# Fitting a nanobody to a nucleotidyl transferase domain

How do you grip a surface that is greasy in some places and charged in others? Our target, a polymerase nucleotidyl transferase domain-containing protein from Rhodospirillales, offers a helix beside a strand, with nonpolar side chains lying among acids and arginines. A binder must cover the former without stranding the latter.

Here is the target: MKTVQDILPPDQAAQVVAYKAAVERELPGRVARVVLFGSRARGDATEDSDYDLAVYVRDMGDRLAVGETLSDAAYEYVLRGVFIRAIPFPASELEQEPHSELAENIAHDGVVVQ

And here is the starting nanobody: EVQLVESGGGLVQPGGSLRLSCAASGGTGRVTVAGWFRQAPGKEREFVAAIKLSSGSTAYADSVKGRFTISADNSKNTAYLQMNSLKPEDTAVYYCAKFSFFSGLDWGQGTLVTVSS

The predicted pose of the binder on its target:
Amino acid sequence: MKTVQDILPPDQAAQVVAYKAAVERELPGRVARVVLFGSRARGDATEDSDYDLAVYVRDMGDRLAVGETLSDAAYEYVLRGVFIRAIPFPASELEQEPHSELAENIAHDGVVVQ
Amino acid sequence: EVQLVESGGGLVQPGGSLRLSCAASGGTGRVTVAGWFRQAPGKEREFVAAIKLSSGSTAYADSVKGRFTISADNSKNTAYLQMNSLKPEDTAVYYCAKFSFFSGLDWGQGTLVTVSS
Repeated sequence: MKTVQDILPPDQAAQVVAYKAAVERELPGRVARVVLFGSRARGDATEDSDYDLAVYVRDMGDRLAVGETLSDAAYEYVLRGVFIRAIPFPASELEQEPHSELAENIAHDGVVVQ
Repeated sequence: EVQLVESGGGLVQPGGSLRLSCAASGGTGRVTVAGWFRQAPGKEREFVAAIKLSSGSTAYADSVKGRFTISADNSKNTAYLQMNSLKPEDTAVYYCAKFSFFSGLDWGQGTLVTVSS
């Protein structure tokens, strides 16, 4: 299985891995998987591209509240010019066929963070 | 589809002031961070200032701290950068950036600030 260390420059991979660790601290025991997708996963990103992350969450509850937690964790990276768009998904979707264009793109292009 | 339009750039003498505006229109999702970056010719784009819209918390690059102030008017979907005590080193194209939960990062097209005698 490919990981972000296999496809990103080491400094960029380190930022994404550090972000995952920060999210795991904010949502202890609830992060099933983090998947990089979009242009950075496909290899066609520009300097202006964000890092698109799908965060698969156990016991999601209020998805908007989880999303705010993910966004708050991303703020310090903005100060470094690293833009992380983290979208929460129920962890159950890891075992399902994609049912949206976004889910299809993640399944097709996604690269695991770890 | 958020569109960001910067305004307020121009030519100003050292020690002068300018106020940049970044108006957002269209699009969906809640903007969580607004910020300003700048790029001088031949240099990499650098962070200038950011504001977290939920709390009003601000951050500044060391080179502008005490001279620049970022603010936001959420009712107008507009972020501002007040630039005082301008120096020739501040000459750059200034880019507005807004980050929202579902739509991600959006950049403006830039506004030129020239600080020269």

Every structure and every effect on binding here comes from computation, not experiment. Numbering runs sequentially along each chain, rather than by an antibody scheme. Mutations are always in the binder, and each design is compared with the best so far, the parent, which stays until a design improves on it.

## 1. Positions 99, 101 and 102

We begin in CDR3, changing phenylalanine 99 to aspartate, phenylalanine 101 to leucine and phenylalanine 102 to asparagine. Phe99 lies against target Ile84 and Arg85, Phe101 against Gly67 and Pro88, and Phe102's backbone hydrogen-bonds to Arg85. Engineered into the parent, these mutations are predicted to loosen binding greatly. No reliable pose emerges. Losing three rings at once probably strips away too much nonpolar surface.

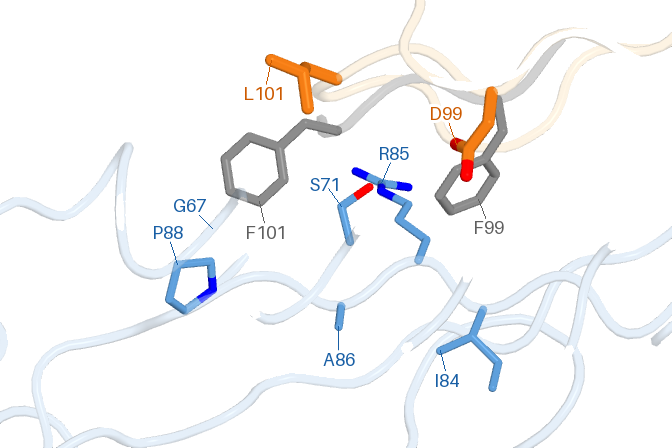
Leu101 and Asp99 overlaid on the parent's pose near target Gly67, Ile84, Arg85 and Pro88, with old side chains gray, new ones orange and the target blue. Dashes in these pictures mark polar contacts in a single prediction; the text goes by what most predictions agree on, which may be fewer bonds.

## 2. Positions 32 and 105

Now take threonine 32 to aspartate in CDR1 and leucine 105 to lysine in CDR3. Thr32 hydrogen-bonds to target Ser71, while Leu105 touches Asp50 and Phe83. Next to the parent, this variant is predicted to bind about equally well. Lys105 forms a salt bridge with target Asp50, but Asp32 finds no steady partner, so gain and loss may cancel.

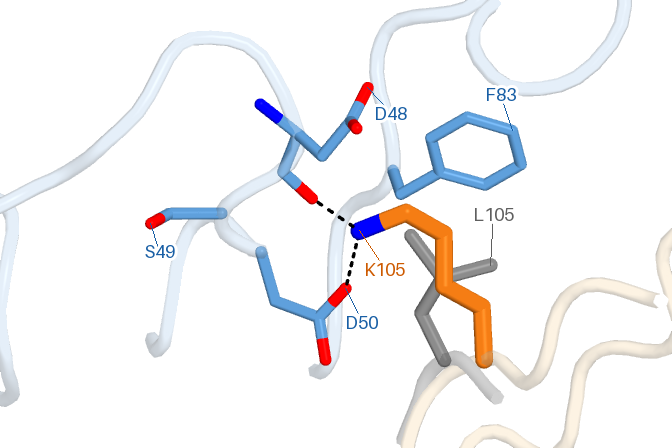
Leucine 105 to lysine, beside target Asp48, Asp50 and Phe83.

## 3. Position 101

Here we change only phenylalanine 101 to methionine, replacing the ring on target Gly67 and Pro88. With methionine in place, the modelled binder appears to outbind the parent, and it becomes the new parent. Met101 lies along target Gly67 and Glu68, while neighboring Phe102 gains Gly67 and Pro88. A flexible chain seems to leave that neighbor room to settle.

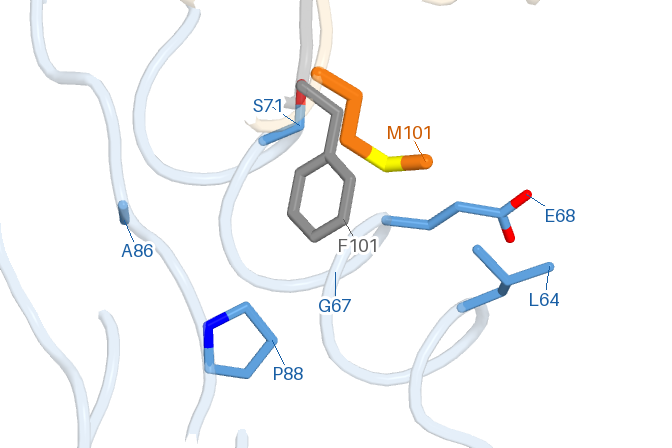
Phenylalanine 101 to methionine, near target Gly67, Glu68 and Pro88.

## 4. Positions 99 and 103

Next come phenylalanine 99 to alanine and serine 103 to threonine. Phe99 covers target Phe83, Ile84 and Arg85, which Ser103 only grazes. Together, the mutations loosen predicted binding. Thr103 remains peripheral and Ala99 makes no lasting contact, so lost packing is the likely cost.

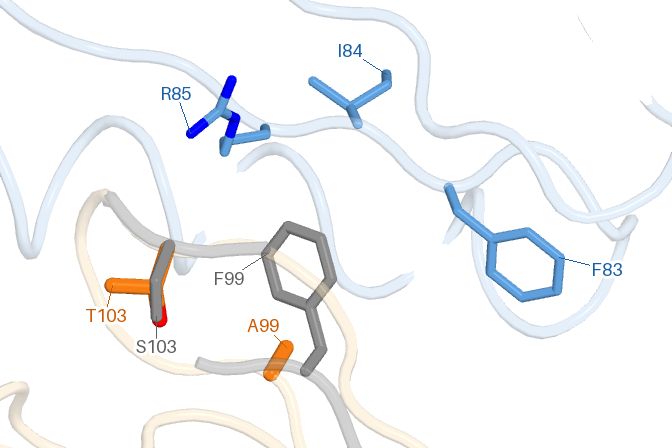
Ala99 and Thr103, with target Phe83, Ile84 and Arg85.

## 5. Positions 58 and 102

Consider threonine 58 to tyrosine in CDR2, with phenylalanine 102 to aspartate. Thr58 brushes target Tyr75; Phe102 contacts Leu64, Gly67, Pro88 and, through its backbone, Arg85. Beside the parent, this design is expected to bind about as well. Neither new residue touches much, but Met101 takes over the backbone bond to target Arg85 and packs against Ala86, which may compensate.

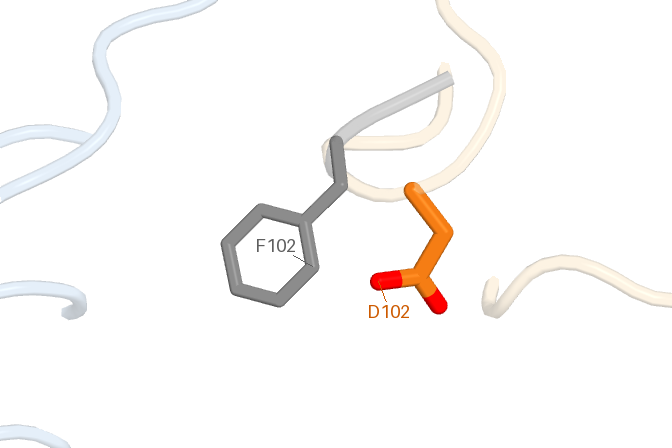
Phenylalanine 102 to aspartate, with the old binder overlaid on the new pose and no target residue near enough to draw.

## 6. Position 103

What about serine 103 to glutamine, at the fringe of target Arg85? With glutamine in place, the binder roughly matches the parent's predicted affinity. The longer side chain still only skims that arginine, suggesting this position contributes little directly.

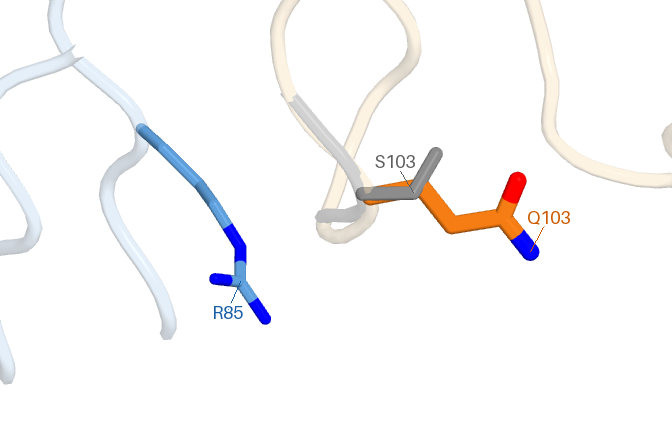
Serine 103 to glutamine, beside target Arg85.

## 7. Positions 99 and 103

We return to this pair with phenylalanine 99 to methionine and serine 103 to alanine. Again, Phe99 covers target Phe83 through Arg85, and Ser103 hardly touches. Built into the parent, these mutations tighten predicted binding, and we carry both forward. Met99 keeps only target Phe83, and Ala103 stays marginal. Binder Ala50 gains a backbone bond to target Tyr75, but it did so in design 4 too, so the contacts do not explain the gain.

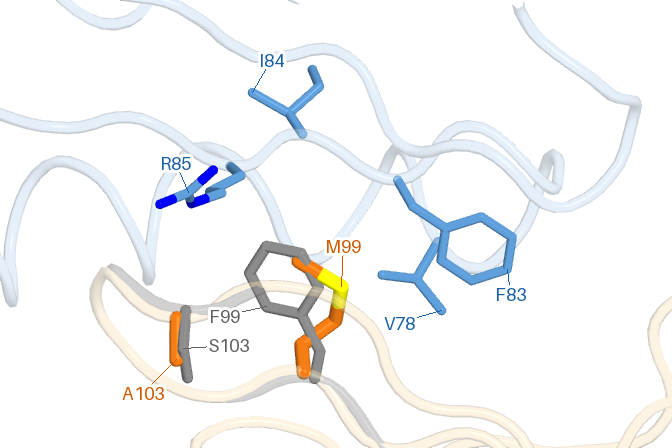
Met99 and Ala103, near target Val78, Phe83, Ile84 and Arg85.

## 8. Positions 33, 101 and 105

This design combines valine 33 to alanine in CDR1, methionine 101 to isoleucine and leucine 105 to valine. Val33 touches target Tyr75 and Val78, Met101 touches Gly67 and Glu68, and Leu105 touches Asp50 and Phe83. Compared with the parent, the variant is computed to bind better, and it takes over as parent.

Ala33 keeps target Tyr75, Ile101 adds Leu64, Val105 moves onto Val78, and Met99 picks up Ala74. CDR3 seems to fit more snugly along the helix, though no single mutation can claim the credit.

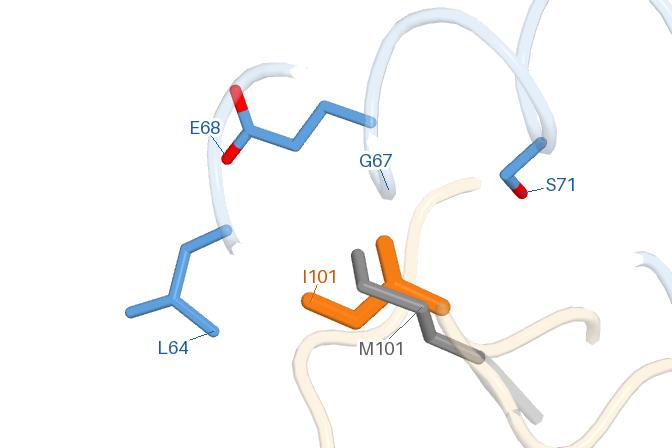
Methionine 101 to isoleucine, against target Leu64, Gly67, Glu68 and Ser71.

## 9. Positions 30 and 54

Now we try arginine 30 to lysine in CDR1 and serine 54 to arginine in CDR2. Arg30 pairs with target Glu68, while Ser54 has no regular partner. So modified, the binder appears to match the parent in the prediction. Both new residues form salt bridges with target Glu68; a second charge on one exposed carboxylate probably adds little.

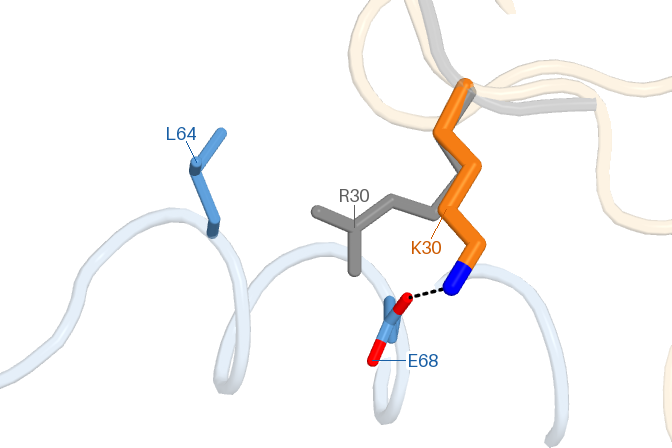
Arginine 30 to lysine, near target Leu64 and Glu68.

## 10. Position 104

The next mutation is glycine 104 to serine, where CDR3 passes lightly over target Ile84 and Arg85. This one change is predicted to loosen binding sharply. Ser104 presses against target Arg85, and Phe102 loses its backbone bond to that residue. Glycine probably permits a close approach, or a backbone shape, that a side chain disrupts.

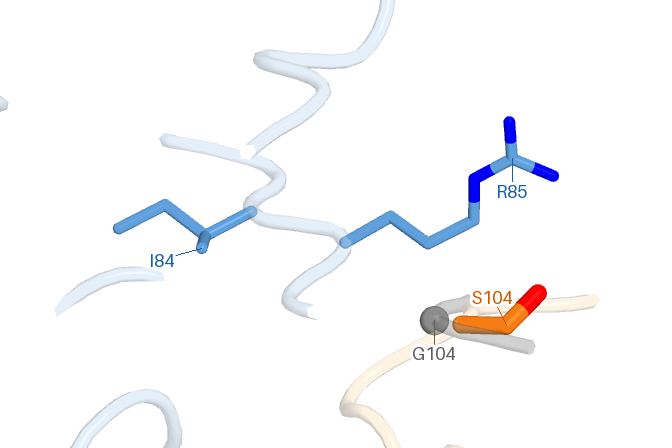
Glycine 104 to serine, beside target Ile84 and Arg85.

## 11. Positions 50, 57 and 104

Take alanine 50 to aspartate and serine 57 to alanine in CDR2, plus glycine 104 to alanine. Ala50 rests on target Tyr75 and Leu79, Ser57 grazes Tyr75, and Gly104 skims the strand. Next to the parent, predicted binding is far worse, with no dependable pose. A charge against that nonpolar patch could be responsible, as could losing the glycine.

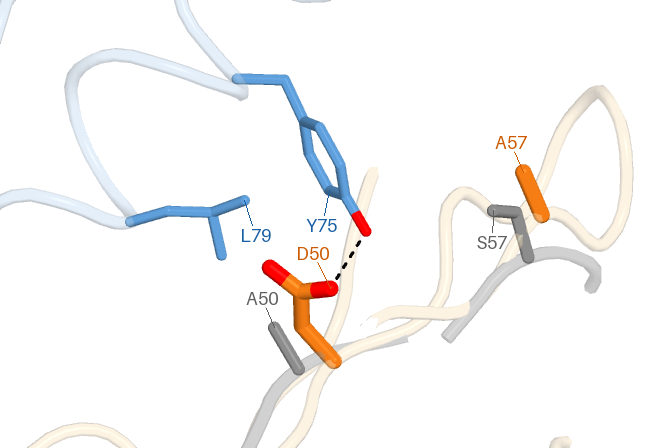
Binder Asp50 and Ala57, with target Tyr75 and Leu79.

## 12. Positions 99 and 104

Here methionine 99 goes to lysine and glycine 104 to aspartate. Met99 sits against target Ala74, Tyr75 and Val78, with Gly104 by the strand. With both charges in place, the binder is expected to fall far short of the parent. Salt bridges do form, Lys99 with target Asp50 and Asp104 with target Arg85. But Asp104 also approaches the target's Asp50 and Asp52, and both Met99's helix packing and Phe102's backbone bond disappear. Those costs apparently dominate.

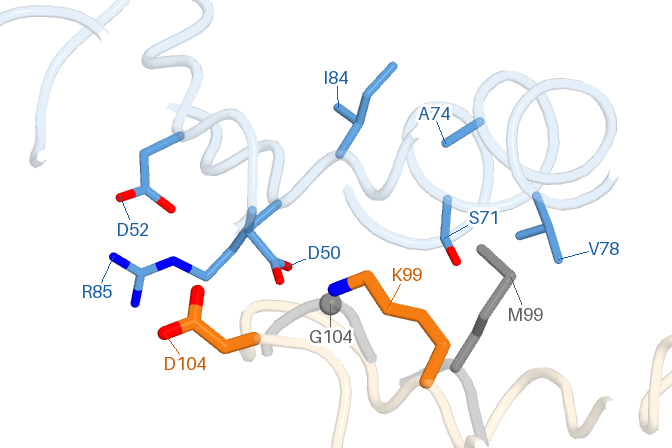
Lys99 and Asp104, among target Asp50, Asp52, Ala74, Val78 and Arg85.

## 13. Positions 33, 101 and 103

We now pair two reversions, alanine 33 to valine and alanine 103 to serine, with isoleucine 101 to serine. Ala33 touches target Tyr75, Ala103 brushes Arg85, and Ile101 spans Leu64, Gly67 and Glu68. These mutations greatly weaken predicted binding. Val33 regains target Val78, but Ser101 barely reaches the helix, and Met99 and Val105 lose contacts there. Shrinking position 101 is the likeliest cause, though it is not isolated.

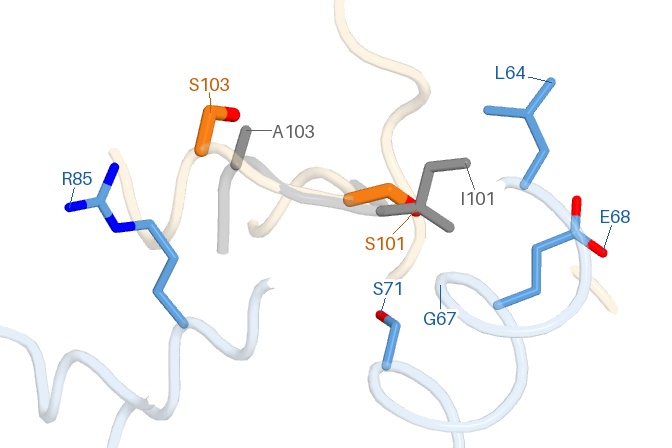
Ser101 and Ser103, near target Leu64, Gly67, Glu68, Ser71 and Arg85.

## 14. Positions 30 and 102

Next are arginine 30 to glycine and phenylalanine 102 to tyrosine. Arg30 pairs with target Glu68, and Phe102's ring nestles among Arg63, Leu64, Gly67 and Pro88. Against the parent, this variant is modelled to bind worse. Gly30 loses contact, while Tyr102 hydrogen-bonds to the backbone of target Arg63 but gives up packing on Leu64 and Gly67. Either loss could matter.

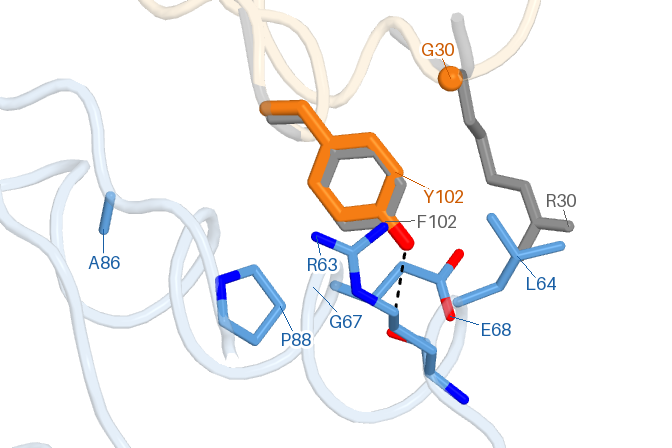
Tyr102 and Gly30, with target Arg63, Leu64, Glu68 and Pro88.

## 15. Positions 59, 101 and 102

Consider alanine 59 to threonine in CDR2, isoleucine 101 to glycine and phenylalanine 102 to leucine. Ala59 skirts target Tyr75 and Leu79, while the other two cover the helix around Gly67. Carrying all three, the binder is predicted to underperform the parent. Thr59 reaches target Leu79 and Leu102 keeps Leu64 and Pro88, but Gly101 hardly touches and the backbone bond to Arg85 goes. Thinner CDR3 packing plausibly explains the drop.

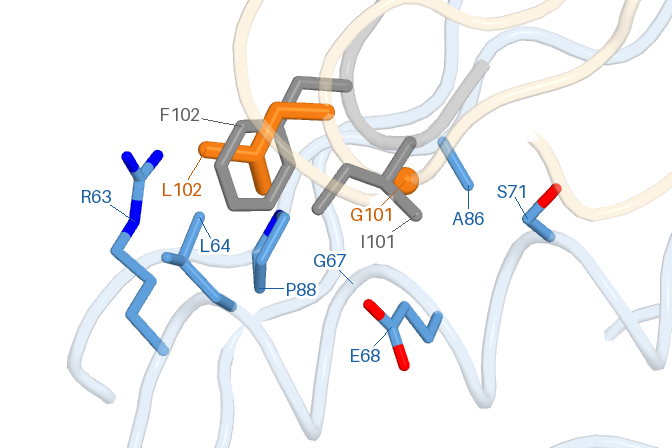
Leu102 and Gly101, near target Leu64, Gly67, Glu68 and Pro88.

## 16. Positions 32 and 54

Now threonine 32 goes to tyrosine and serine 54 to arginine. Thr32 hydrogen-bonds to target Ser71, and Ser54 is unengaged. The pair roughly preserves predicted binding. Tyr32 packs on target Ser71 and bonds to its backbone, apparently doing threonine's job. Arg54 finds no steady partner, and Arg30's salt bridge lapses without evident cost.

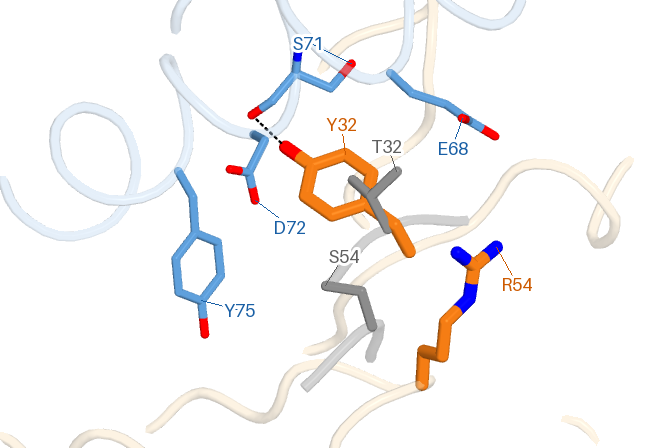
Tyr32 and Arg54, near target Glu68, Ser71, Asp72 and Tyr75.

## 17. Positions 32, 99 and 102

Here we combine threonine 32 to histidine, methionine 99 to threonine and phenylalanine 102 to aspartate. Thr32 holds target Ser71, Met99 the patch around Ala74, and Phe102 the groove by Pro88. Next to the parent, the variant is expected to bind far worse. His32 touches target Ser71 and Asp72, but Thr99 and Asp102 both disengage. Asp102 was tolerated in design 5; perhaps it needed Met101's compensation, or losing two anchors is too much.

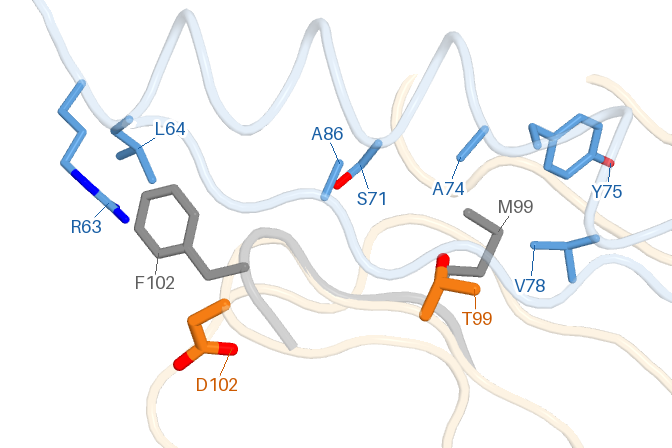
Asp102 and Thr99, with target Arg63, Leu64, Ala74, Tyr75 and Val78.

## What this target asks for

The best is design 8, with a confidently modelled interface and far better predicted binding than the start. It gains Ala33, Met99, Ile101, Ala103 and Val105.

Its sequence is: EVQLVESGGGLVQPGGSLRLSCAASGGTGRVTAAGWFRQAPGKEREFVAAIKLSSGSTAYADSVKGRFTISADNSKNTAYLQMNSLKPEDTAVYYCAKMSIFAGVDWGQGTLVTVSS

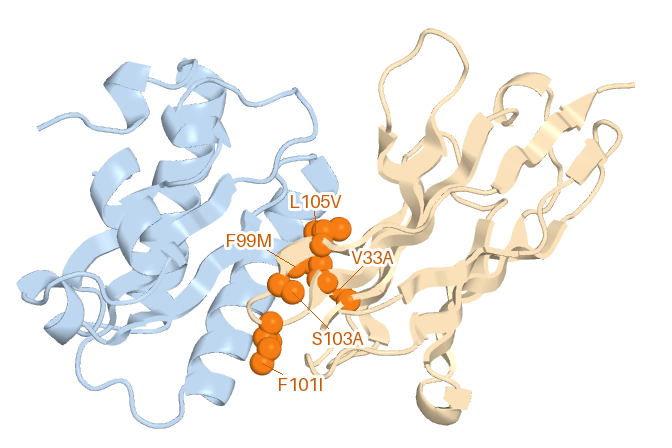
The final complex, target pale blue and binder pale orange, with side chains changed from the start as orange spheres.

The predictions favor a nonpolar CDR3 laid along the helix: methionine at 99 against target Ala74, Tyr75 and Val78, isoleucine at 101 over Leu64 and Gly67, and phenylalanine at 102 by Pro88, its backbone bonded to Arg85. They most clearly favor keeping glycine at 104.

Around that core, the best model has binder Ala33, Ala50, Phe47 and Val105 covering target Tyr75, Val78 and Leu79, and framework Phe37 and Trp107 on target Phe83. Binder positions 30, 32, 54 and 103 accept some variation. The predictions argue against small or charged residues at 99, shrinking 101 to serine or glycine, adding a side chain at 104, and trading nonpolar packing for salt bridges.